# Minibinder design against an Activator of Hsp90 ATPase homologue 1/2-like domain

The target is the Activator of Hsp90 ATPase homologue 1/2-like C-terminal domain-containing protein; the binder is an 83-residue minibinder.

Target sequence: MSHSANGSIERTAEGGLVRFDRLLAFSIEDVWAAITEPARLSDWWPPFTAEITVDLRVGGKLVFVWPDTDFPTFEFTITGLEVPRLLEHTHASPGAWMRWELESTPEGTRLLATYFIPNQNVEMAIERGDIVGLHHSLDRLEPALSGHPAPWDNDAFDEIRAGYAKVENA

Starting binder sequence: MTPREDRIVSRLLGLLAIIVRRNPRVEPIRRFLEERRAAGAIDVEVVYNVMFRLIRANGPKPTPDVDLALRALKELREAIERR

The predicted pose of the binder on its target:
Amino acid sequence: MSHSANGSIERTAEGGLVRFDRLLAFSIEDVWAAITEPARLSDWWPPFTAEITVDLRVGGKLVFVWPDTDFPTFEFTITGLEVPRLLEHTHASPGAWMRWELESTPEGTRLLATYFIPNQNVEMAIERGDIVGLHHSLDRLEPALSGHPAPWDNDAFDEIRAGYAKVENA
Amino acid sequence: MTPREDRIVSRLLGLLAIIVRRNPRVEPIRRFLEERRAAGAIDVEVVYNVMFRLIRANGPKPTPDVDLALRALKELREAIERR
Repeated sequence: MSHSANGSIERTAEGGLVRFDRLLAFSIEDVWAAITEPARLSDWWPPFTAEITVDLRVGGKLVFVWPDTDFPTFEFTITGLEVPRLLEHTHASPGAWMRWELESTPEGTRLLATYFIPNQNVEMAIERGDIVGLHHSLDRLEPALSGHPAPWDNDAFDEIRAGYAKVENA
Repeated sequence: MTPREDRIVSRLLGLLAIIVRRNPRVEPIRRFLEERRAAGAIDVEVVYNVMFRLIRANGPKPTPDVDLALRALKELREAIERR
């Protein structure tokens, strides 16, 4: 059974760019709904179910709340939007941002996910496991699209992390 | 680090050590915080790092010890922001 491809990281003068390029056997409309609709987002993106709100417009907010916990609220500002192919927003880490780009293909949809981390925070984001976390969330996207959401799995997370360490050391 | 921040970090390290007994995935988090304390390098990004990793390692339902640790992390962030 093959693993989904690892993301790449490119170091630039401004920071780190993490990219994932995934081919999904679903329509662009289905994939767009999965990345923009609150109930759909909660199936794959956060480690466990959050109450999500989305004000889908430039300047609108994407908000994650865990109401019966002491977890912090995460609030992201939408900075780019071209329905159904481009969503860009800020991140909880200062100066970081994420971009989601969709392209319709004969086989379904190509998803390019980009995560930018400014230089002062790149090492902390790597230590935090952000690349591995995003990889695992993206692996959960396809089950969610099929109507069979998969729960967060820390054993899978550890396997993915080991896969990144193996490539880096080779 | 102020004396108040230091007391909060000491309590947090103690809570993490308790959590480690049933969840070994928390040990790297406890060690990370300990290393940052020793280096005098605890800022809001360190607090976010510990908080996010603890939430992820715990899974969907916080236990009382994790809730206490998250509260200590919130107190620590607030103390740092008052500097």

Every structure and every outcome on this page is computed in silico, from a model's own judgement of the interface; none of it is measured.

## 1. E34R, Y48D, I55V

Assessed E34R, Y48D and I55V together; the binder is predicted to underperform the baseline, here the starting design, by a wide margin. E34 sits on helix 2 of the binder and has no steady contact with the target. Y48 and I55 are both on helix 3: Y48 lies against target residues F74, A92 and R128, while I55 fills a greasy spot formed by the target's F48 and F71. With all three changes in place, the model no longer settles on a reliable way to dock the binder, so there are no new contacts to compare. Which change is responsible can't be told from this step. The starting design stays the baseline.

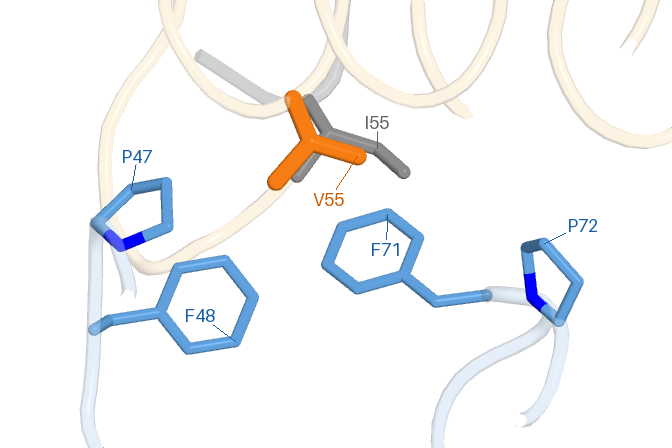
I55V on the binder, with the old side chain in gray, the new one in orange and target residues P47, F48, F71 and P72 in blue. Throughout, dashed lines are the polar contacts of just the one model drawn; the description keeps to bonds found in a majority of the models.

## 2. Y48D, I55V, G59A

If Y48D, I55V and G59A are applied to the starting design, predicted binding goes up. D48 gives up the tyrosine's contacts with the target and makes no steady ones of its own. V55 is smaller than isoleucine but still touches F48 and F71. G59, in the loop after helix 3, only grazes F48; A59 rests on the target's P47, F48 and W152. One likely reason for the gain is that the added methyl group gives this loop some nonpolar surface to bury. There is a cost elsewhere, as the binder's E45 loses its salt bridge with the target's R128. Y48D and I55V were also in step 1, so neither rules out a good prediction. All three changes are carried forward.

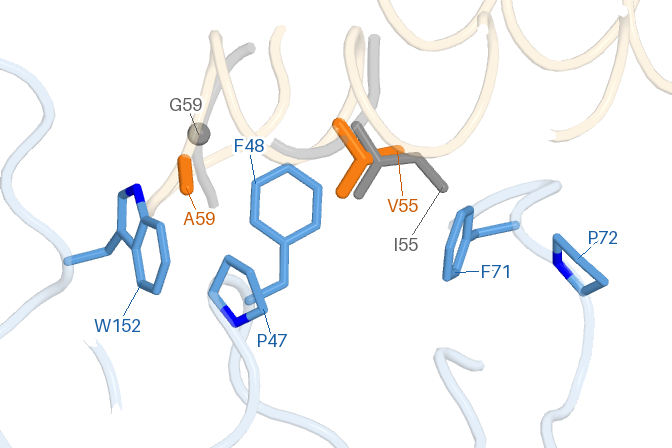
I55V and G59A on the binder, shown with target residues P47, F48, F71, P72 and W152.

## 3. N49V, D67R

Under N49V and D67R, the interface with the target is predicted to become stronger. N49, on helix 3, touches the target's M124 and R128. V49 keeps both and adds E127. D67, at helix 4, is an acidic residue near the target's T69 and D70; R67 instead forms a side-chain hydrogen bond to the backbone of the target's D68. The charge swap probably helps, since it replaces a negative charge with a positive one beside an acidic loop. The two changes are not separated, so the credit is shared. Both join the baseline.

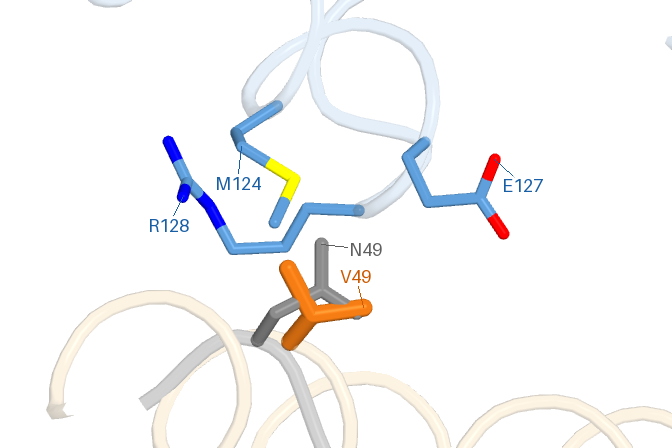
N49V on the binder, shown with target residues M124, E127 and R128.

## 4. R25Q, R56H

Assessed R25Q and R56H; the binder is predicted to underperform the baseline by a wide margin. R25, on helix 2, forms salt bridges with the target's D155 and D158 and lies against N154. R56, on helix 3, packs against W152 and F157, and its side chain hydrogen-bonds to the backbone of R128. The variant has no dependable docked pose, so the fate of these contacts is unknown. A plausible factor is charge: glutamine is neutral and cannot form salt bridges with the two aspartates. The baseline from step 3 stands.

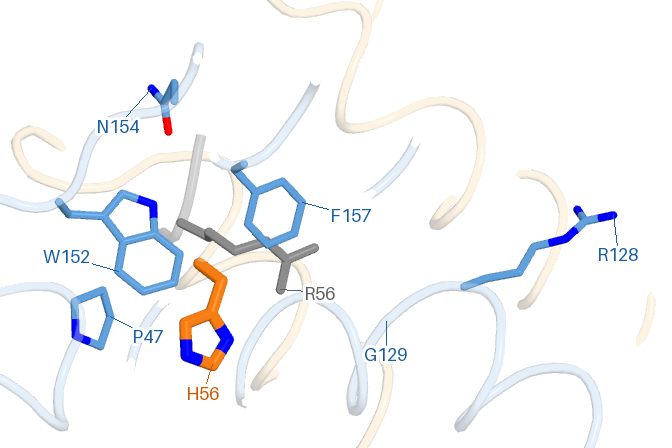
R56H on the binder, shown with target residues P47, R128, G129, W152, N154 and F157.

## 5. M51W, R56E

If M51W and R56E are applied to the baseline, predicted binding goes down sharply. M51, in the middle of helix 3, sits on the target's F71 and P72. W51 leaves P72 and reaches W66 and F74 while keeping F71. At position 56, the arginine's side-chain hydrogen bond to the backbone of R128 disappears, along with its packing on F157; E56 keeps only W152, through packing and a backbone hydrogen bond. Nearby, the binder's R53 loses its salt bridge with E127. The tryptophan's larger aromatic surface evidently does not make up for these losses, though the two changes can't be judged apart. Neither is kept.

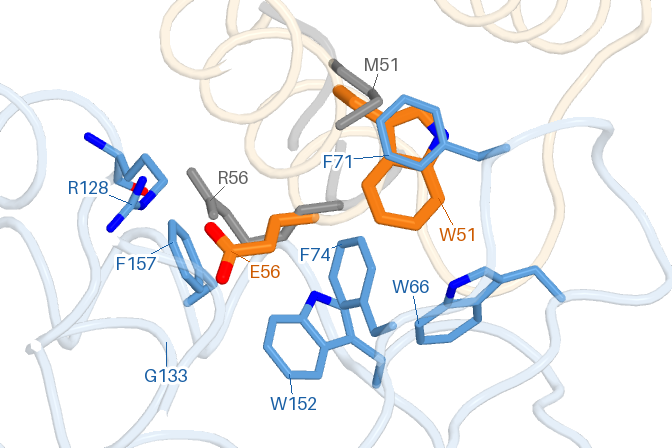
M51W and R56E on the binder, shown with target residues W66, F71, F74, R128, G133, W152 and F157.

## 6. F32M, R67P, K74L

Under F32M, R67P and K74L, the interface with the target is predicted to become much weaker. M32, on helix 2, still touches E127, as F32 does. The helix 4 changes cost more contacts: P67 loses the arginine's hydrogen bond to the backbone of D68, and L74 still lies against D70 but without the lysine's salt bridge. The binder's R53 also loses its salt bridge with E127, while R36 gains one with the same residue. Removing two positive charges next to the target's acidic loop is a likely contributor. The baseline is unchanged.

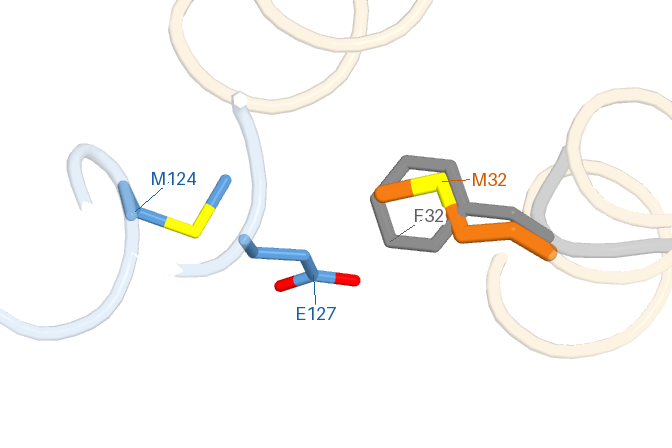
F32M on the binder, shown with target residues M124 and E127.

## 7. I29V, P62F

Assessed I29V and P62F; the binder is predicted to outperform the baseline. I29, on helix 2, has no steady contact with the target, and neither does V29. P62, in the loop between helices 3 and 4, touches the target's F48, and so does F62, which offers a larger, aromatic surface to another aromatic residue. The clearest differences are at the unchanged R56, which gains a salt bridge with D130, a side-chain hydrogen bond to the backbone of G129 and a backbone hydrogen bond to W152. How the two changes bring that about is not clear from the contacts. Both are carried forward.

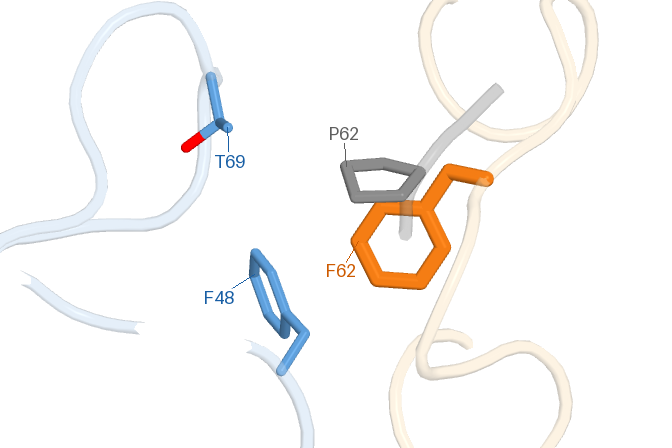
P62F on the binder, shown with target residues F48 and T69.

## 8. A59L, P60V

If A59L and P60V are applied to the baseline, predicted binding goes down by a large amount. Both residues are in the loop after helix 3. A59 packs against P47 and W152 and makes a backbone hydrogen bond to N154. L59 touches P47, F48 and W152, but that hydrogen bond is gone. P60 rests on F48, whereas V60 has no steady contact. The binder's R56 also loses its salt bridge with D130 and its hydrogen bonds to G129 and W152. Leucine's extra bulk may be too much for this tight spot, although P60V could be equally to blame. The baseline from step 7 stays.

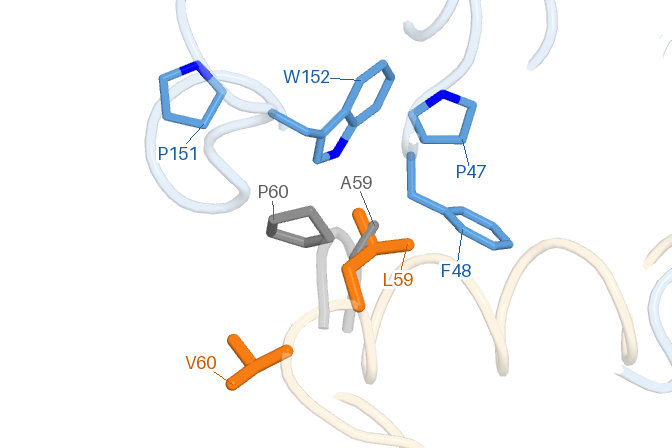
A59L and P60V on the binder, shown with target residues P47, F48, P151 and W152.

## 9. V49Q, M51V, R53Y

Under V49Q, M51V and R53Y, the interface with the target is predicted to become much weaker. All three positions are on helix 3. V49 lies against M124, E127 and R128; M51 covers F71 and P72; R53 pairs with E127 and packs on R128. The model finds no trustworthy pose for the variant, so no replacement contacts can be read. One likely loss is the charge pairing at position 53, because tyrosine cannot form the arginine's salt bridge. None of the three is adopted.

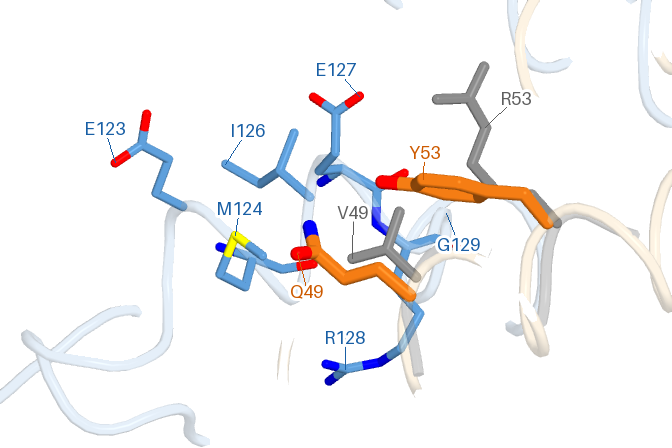
V49Q and R53Y, with the variant laid onto the earlier design's pose, shown with target residues E123, M124, I126, E127, R128 and G129.

## 10. R25F, R71A, K74V

Assessed R25F, R71A and K74V; the binder is predicted to underperform the baseline by a wide margin. R25 on helix 2 pairs with the target's D155 and D158, while R71 and K74 on helix 4 both pair with D70. The changes replace three positive residues with uncharged ones, and the docked pose is no longer reliable. Losing so much charge opposite acidic residues is a reasonable explanation, but the step doesn't show which position matters most. The baseline is kept.

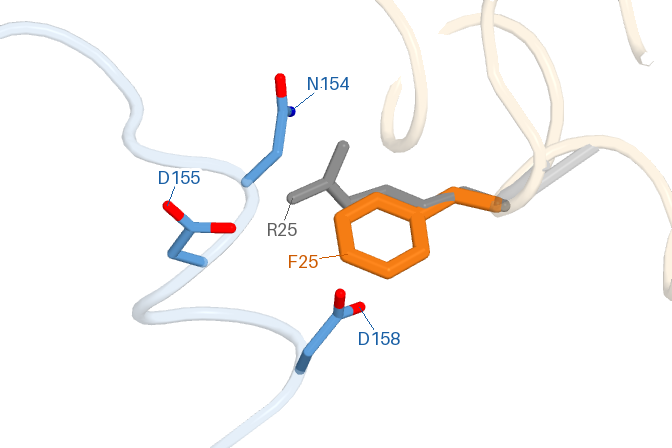
R25F, with the variant laid onto the earlier design's pose, shown with target residues N154, D155 and D158.

## 11. M51F, A57N

If M51F and A57N are applied to the baseline, predicted binding goes down. F51 keeps the target's F71, loses P72 and picks up W66 and T69. At the end of helix 3, N57 makes only the same marginal contact with N154 as A57. The whole binder shifts on the target: F52 and V55 both lose F71, and R56 loses its hydrogen bond to the backbone of G129. In return, R36 gains a salt bridge with E123. Phenylalanine's rigid ring may fit less well here than methionine's flexible chain. Neither change is kept.

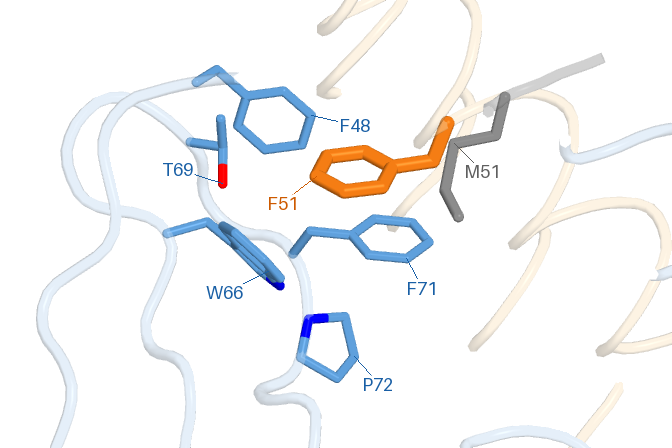
M51F on the binder, shown with target residues F48, W66, T69, F71 and P72.

## 12. V55Y, P60L

Under V55Y and P60L, the interface with the target is predicted to become much weaker. Y55 touches the same three target residues as V55: P47, F48 and F71. L60 makes only slight contact with P47 and F48, where P60 packs firmly on F48. Farther away, K74 loses its salt bridge with D70, and R56 loses its backbone hydrogen bond to N154. Since Y55 keeps its neighbors, a count of partners doesn't explain the drop; the tyrosine's size may force the surroundings to adjust. The baseline remains as it was.

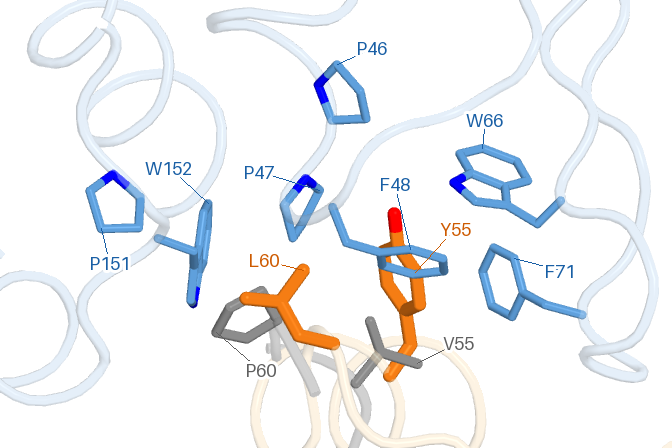
V55Y and P60L on the binder, shown with target residues P46, P47, F48, W66, F71, P151 and W152.

## 13. F62H, L70Q

Assessed F62H and L70Q; the binder is predicted to perform like the baseline. H62 leaves the target's F48 and only brushes D68 and T69. On helix 4, L70 barely reaches D70, whereas Q70 packs on T69 and D70 and its side chain hydrogen-bonds to the backbone of D70. Polar glutamine suits this polar stretch of loop, which may offset what is lost at F48. R56 also gives up its hydrogen bond to G129. With no clear gain, the changes are not carried forward.

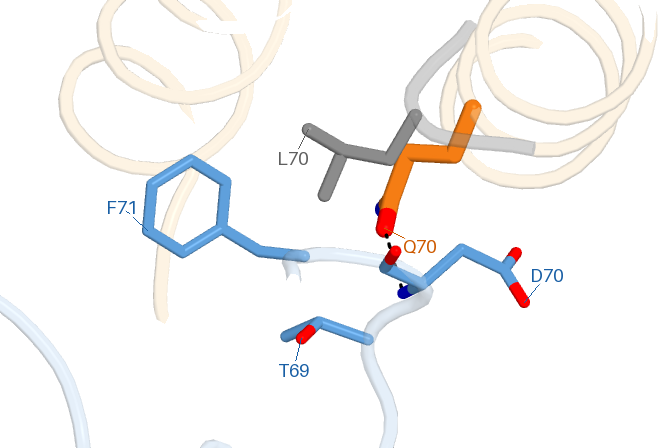
L70Q on the binder, shown with target residues T69, D70 and F71.

## 14. R53Y, P60G

If R53Y and P60G are applied to the baseline, predicted binding goes down sharply. R53 brings its salt bridge with E127 and its packing on R128; P60 brings its contact with F48. The model again fails to place the variant with any confidence. R53Y was also in step 9, with different partners and a similar result, which makes the loss of positive charge opposite E127 a stronger suspect, though still not an isolated one. The baseline stands.

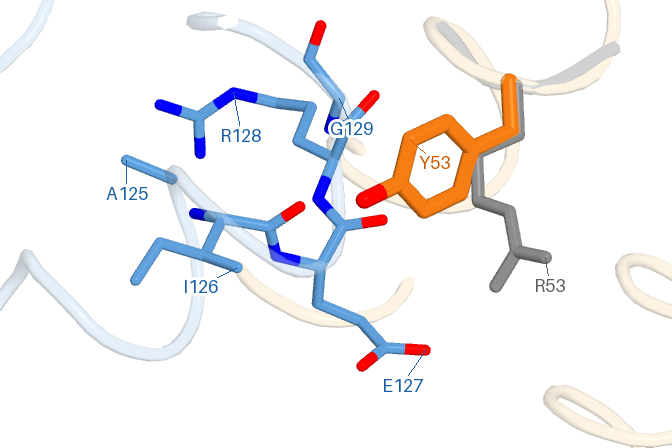
R53Y, with the variant laid onto the earlier design's pose, shown with target residues A125, I126, E127, R128 and G129.

## 15. V55L, L70Y

Under V55L and L70Y, the interface with the target is predicted to become weaker. L55 touches P47, F48 and F71, just as V55 does. Y70 packs on D70 and F71, more than L70 manages. Even so, K74 loses its salt bridge with D70, perhaps because the bulky tyrosine crowds the same aspartate. E45 gains a salt bridge with R128, which does not rescue the prediction. Both changes are dropped.

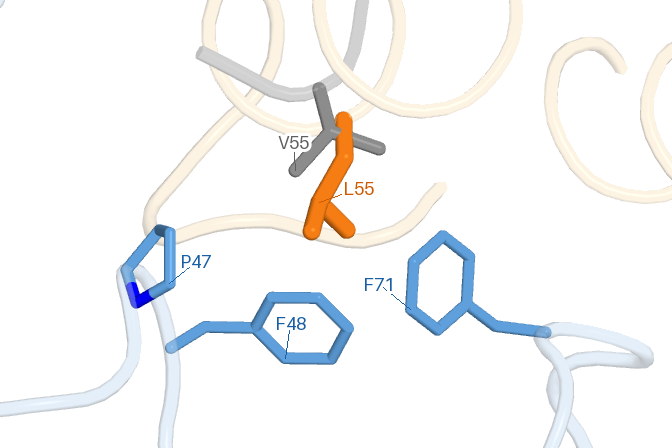
V55L on the binder, shown with target residues P47, F48 and F71.

## 16. F52H, R67H

Assessed F52H and R67H; the binder is predicted to perform like the baseline. F52, on helix 3, packs on the target's F71, F74 and R128; H52 keeps F74 and R128 but loses F71. R67 grazes D68, T69 and D70, while H67 settles on T69. P60 also loses its contact with F48. Histidine is still aromatic, which may be why position 52 holds on to most of its contacts. The baseline is not replaced.

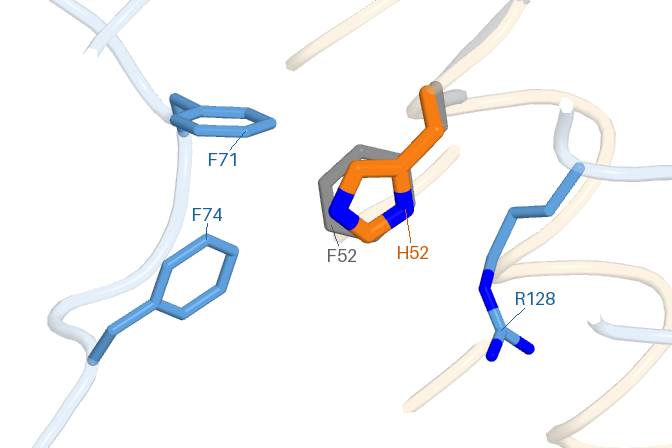
F52H on the binder, shown with target residues F71, F74 and R128.

## The best design

The best-predicted design is the one from step 7. It carries I29V, Y48D, N49V, I55V, G59A, P62F and D67R, and is predicted to be far better than the start.

Final binder sequence: MTPREDRIVSRLLGLLAIIVRRNPRVEPVRRFLEERRAAGAIDVEVVDVVMFRLVRANAPKFTPDVRLALRALKELREAIERR

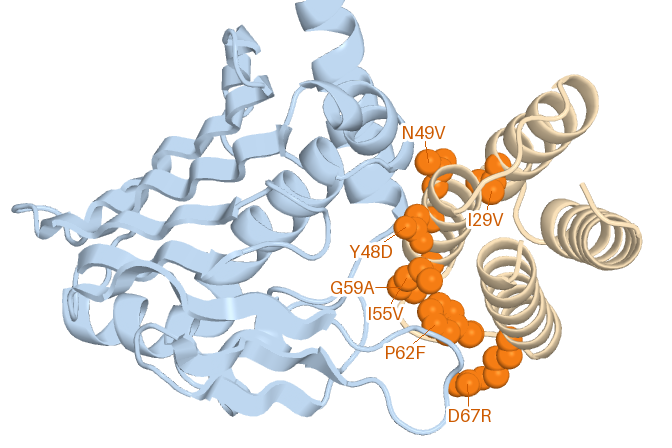
The whole final complex, with the target in pale blue, the binder in pale orange and the side chains that differ from the start as orange spheres.

## What this target wants from a binder

The predictions favor positive side chains opposite the target's acidic residues: R25 facing D155 and D158, R53 facing E127, R56 near D130, and R71 and K74 facing D70. Every variant that removes one of these charges falls far behind, though always alongside other changes. Position 67 is more forgiving: arginine arrives with a gain, and histidine comes with no clear change.

Between the charges, the target wants compact nonpolar groups. V55 suits the P47, F48 and F71 patch, and the larger leucine and tyrosine both appear in weaker designs despite touching the same residues. M51 is best left as methionine, since tryptophan, valine and phenylalanine all come with losses. V49 is favored over glutamine, with the same caution about combined changes.

In the loop, the predictions favor a small alanine at 59 and proline at 60; valine, leucine and glycine at 60 all accompany large drops. Phenylalanine at 62 comes with a gain, but is not clearly essential. What to avoid, then, is bulk at 55 and 59, and the loss of positive charge around the acidic residues.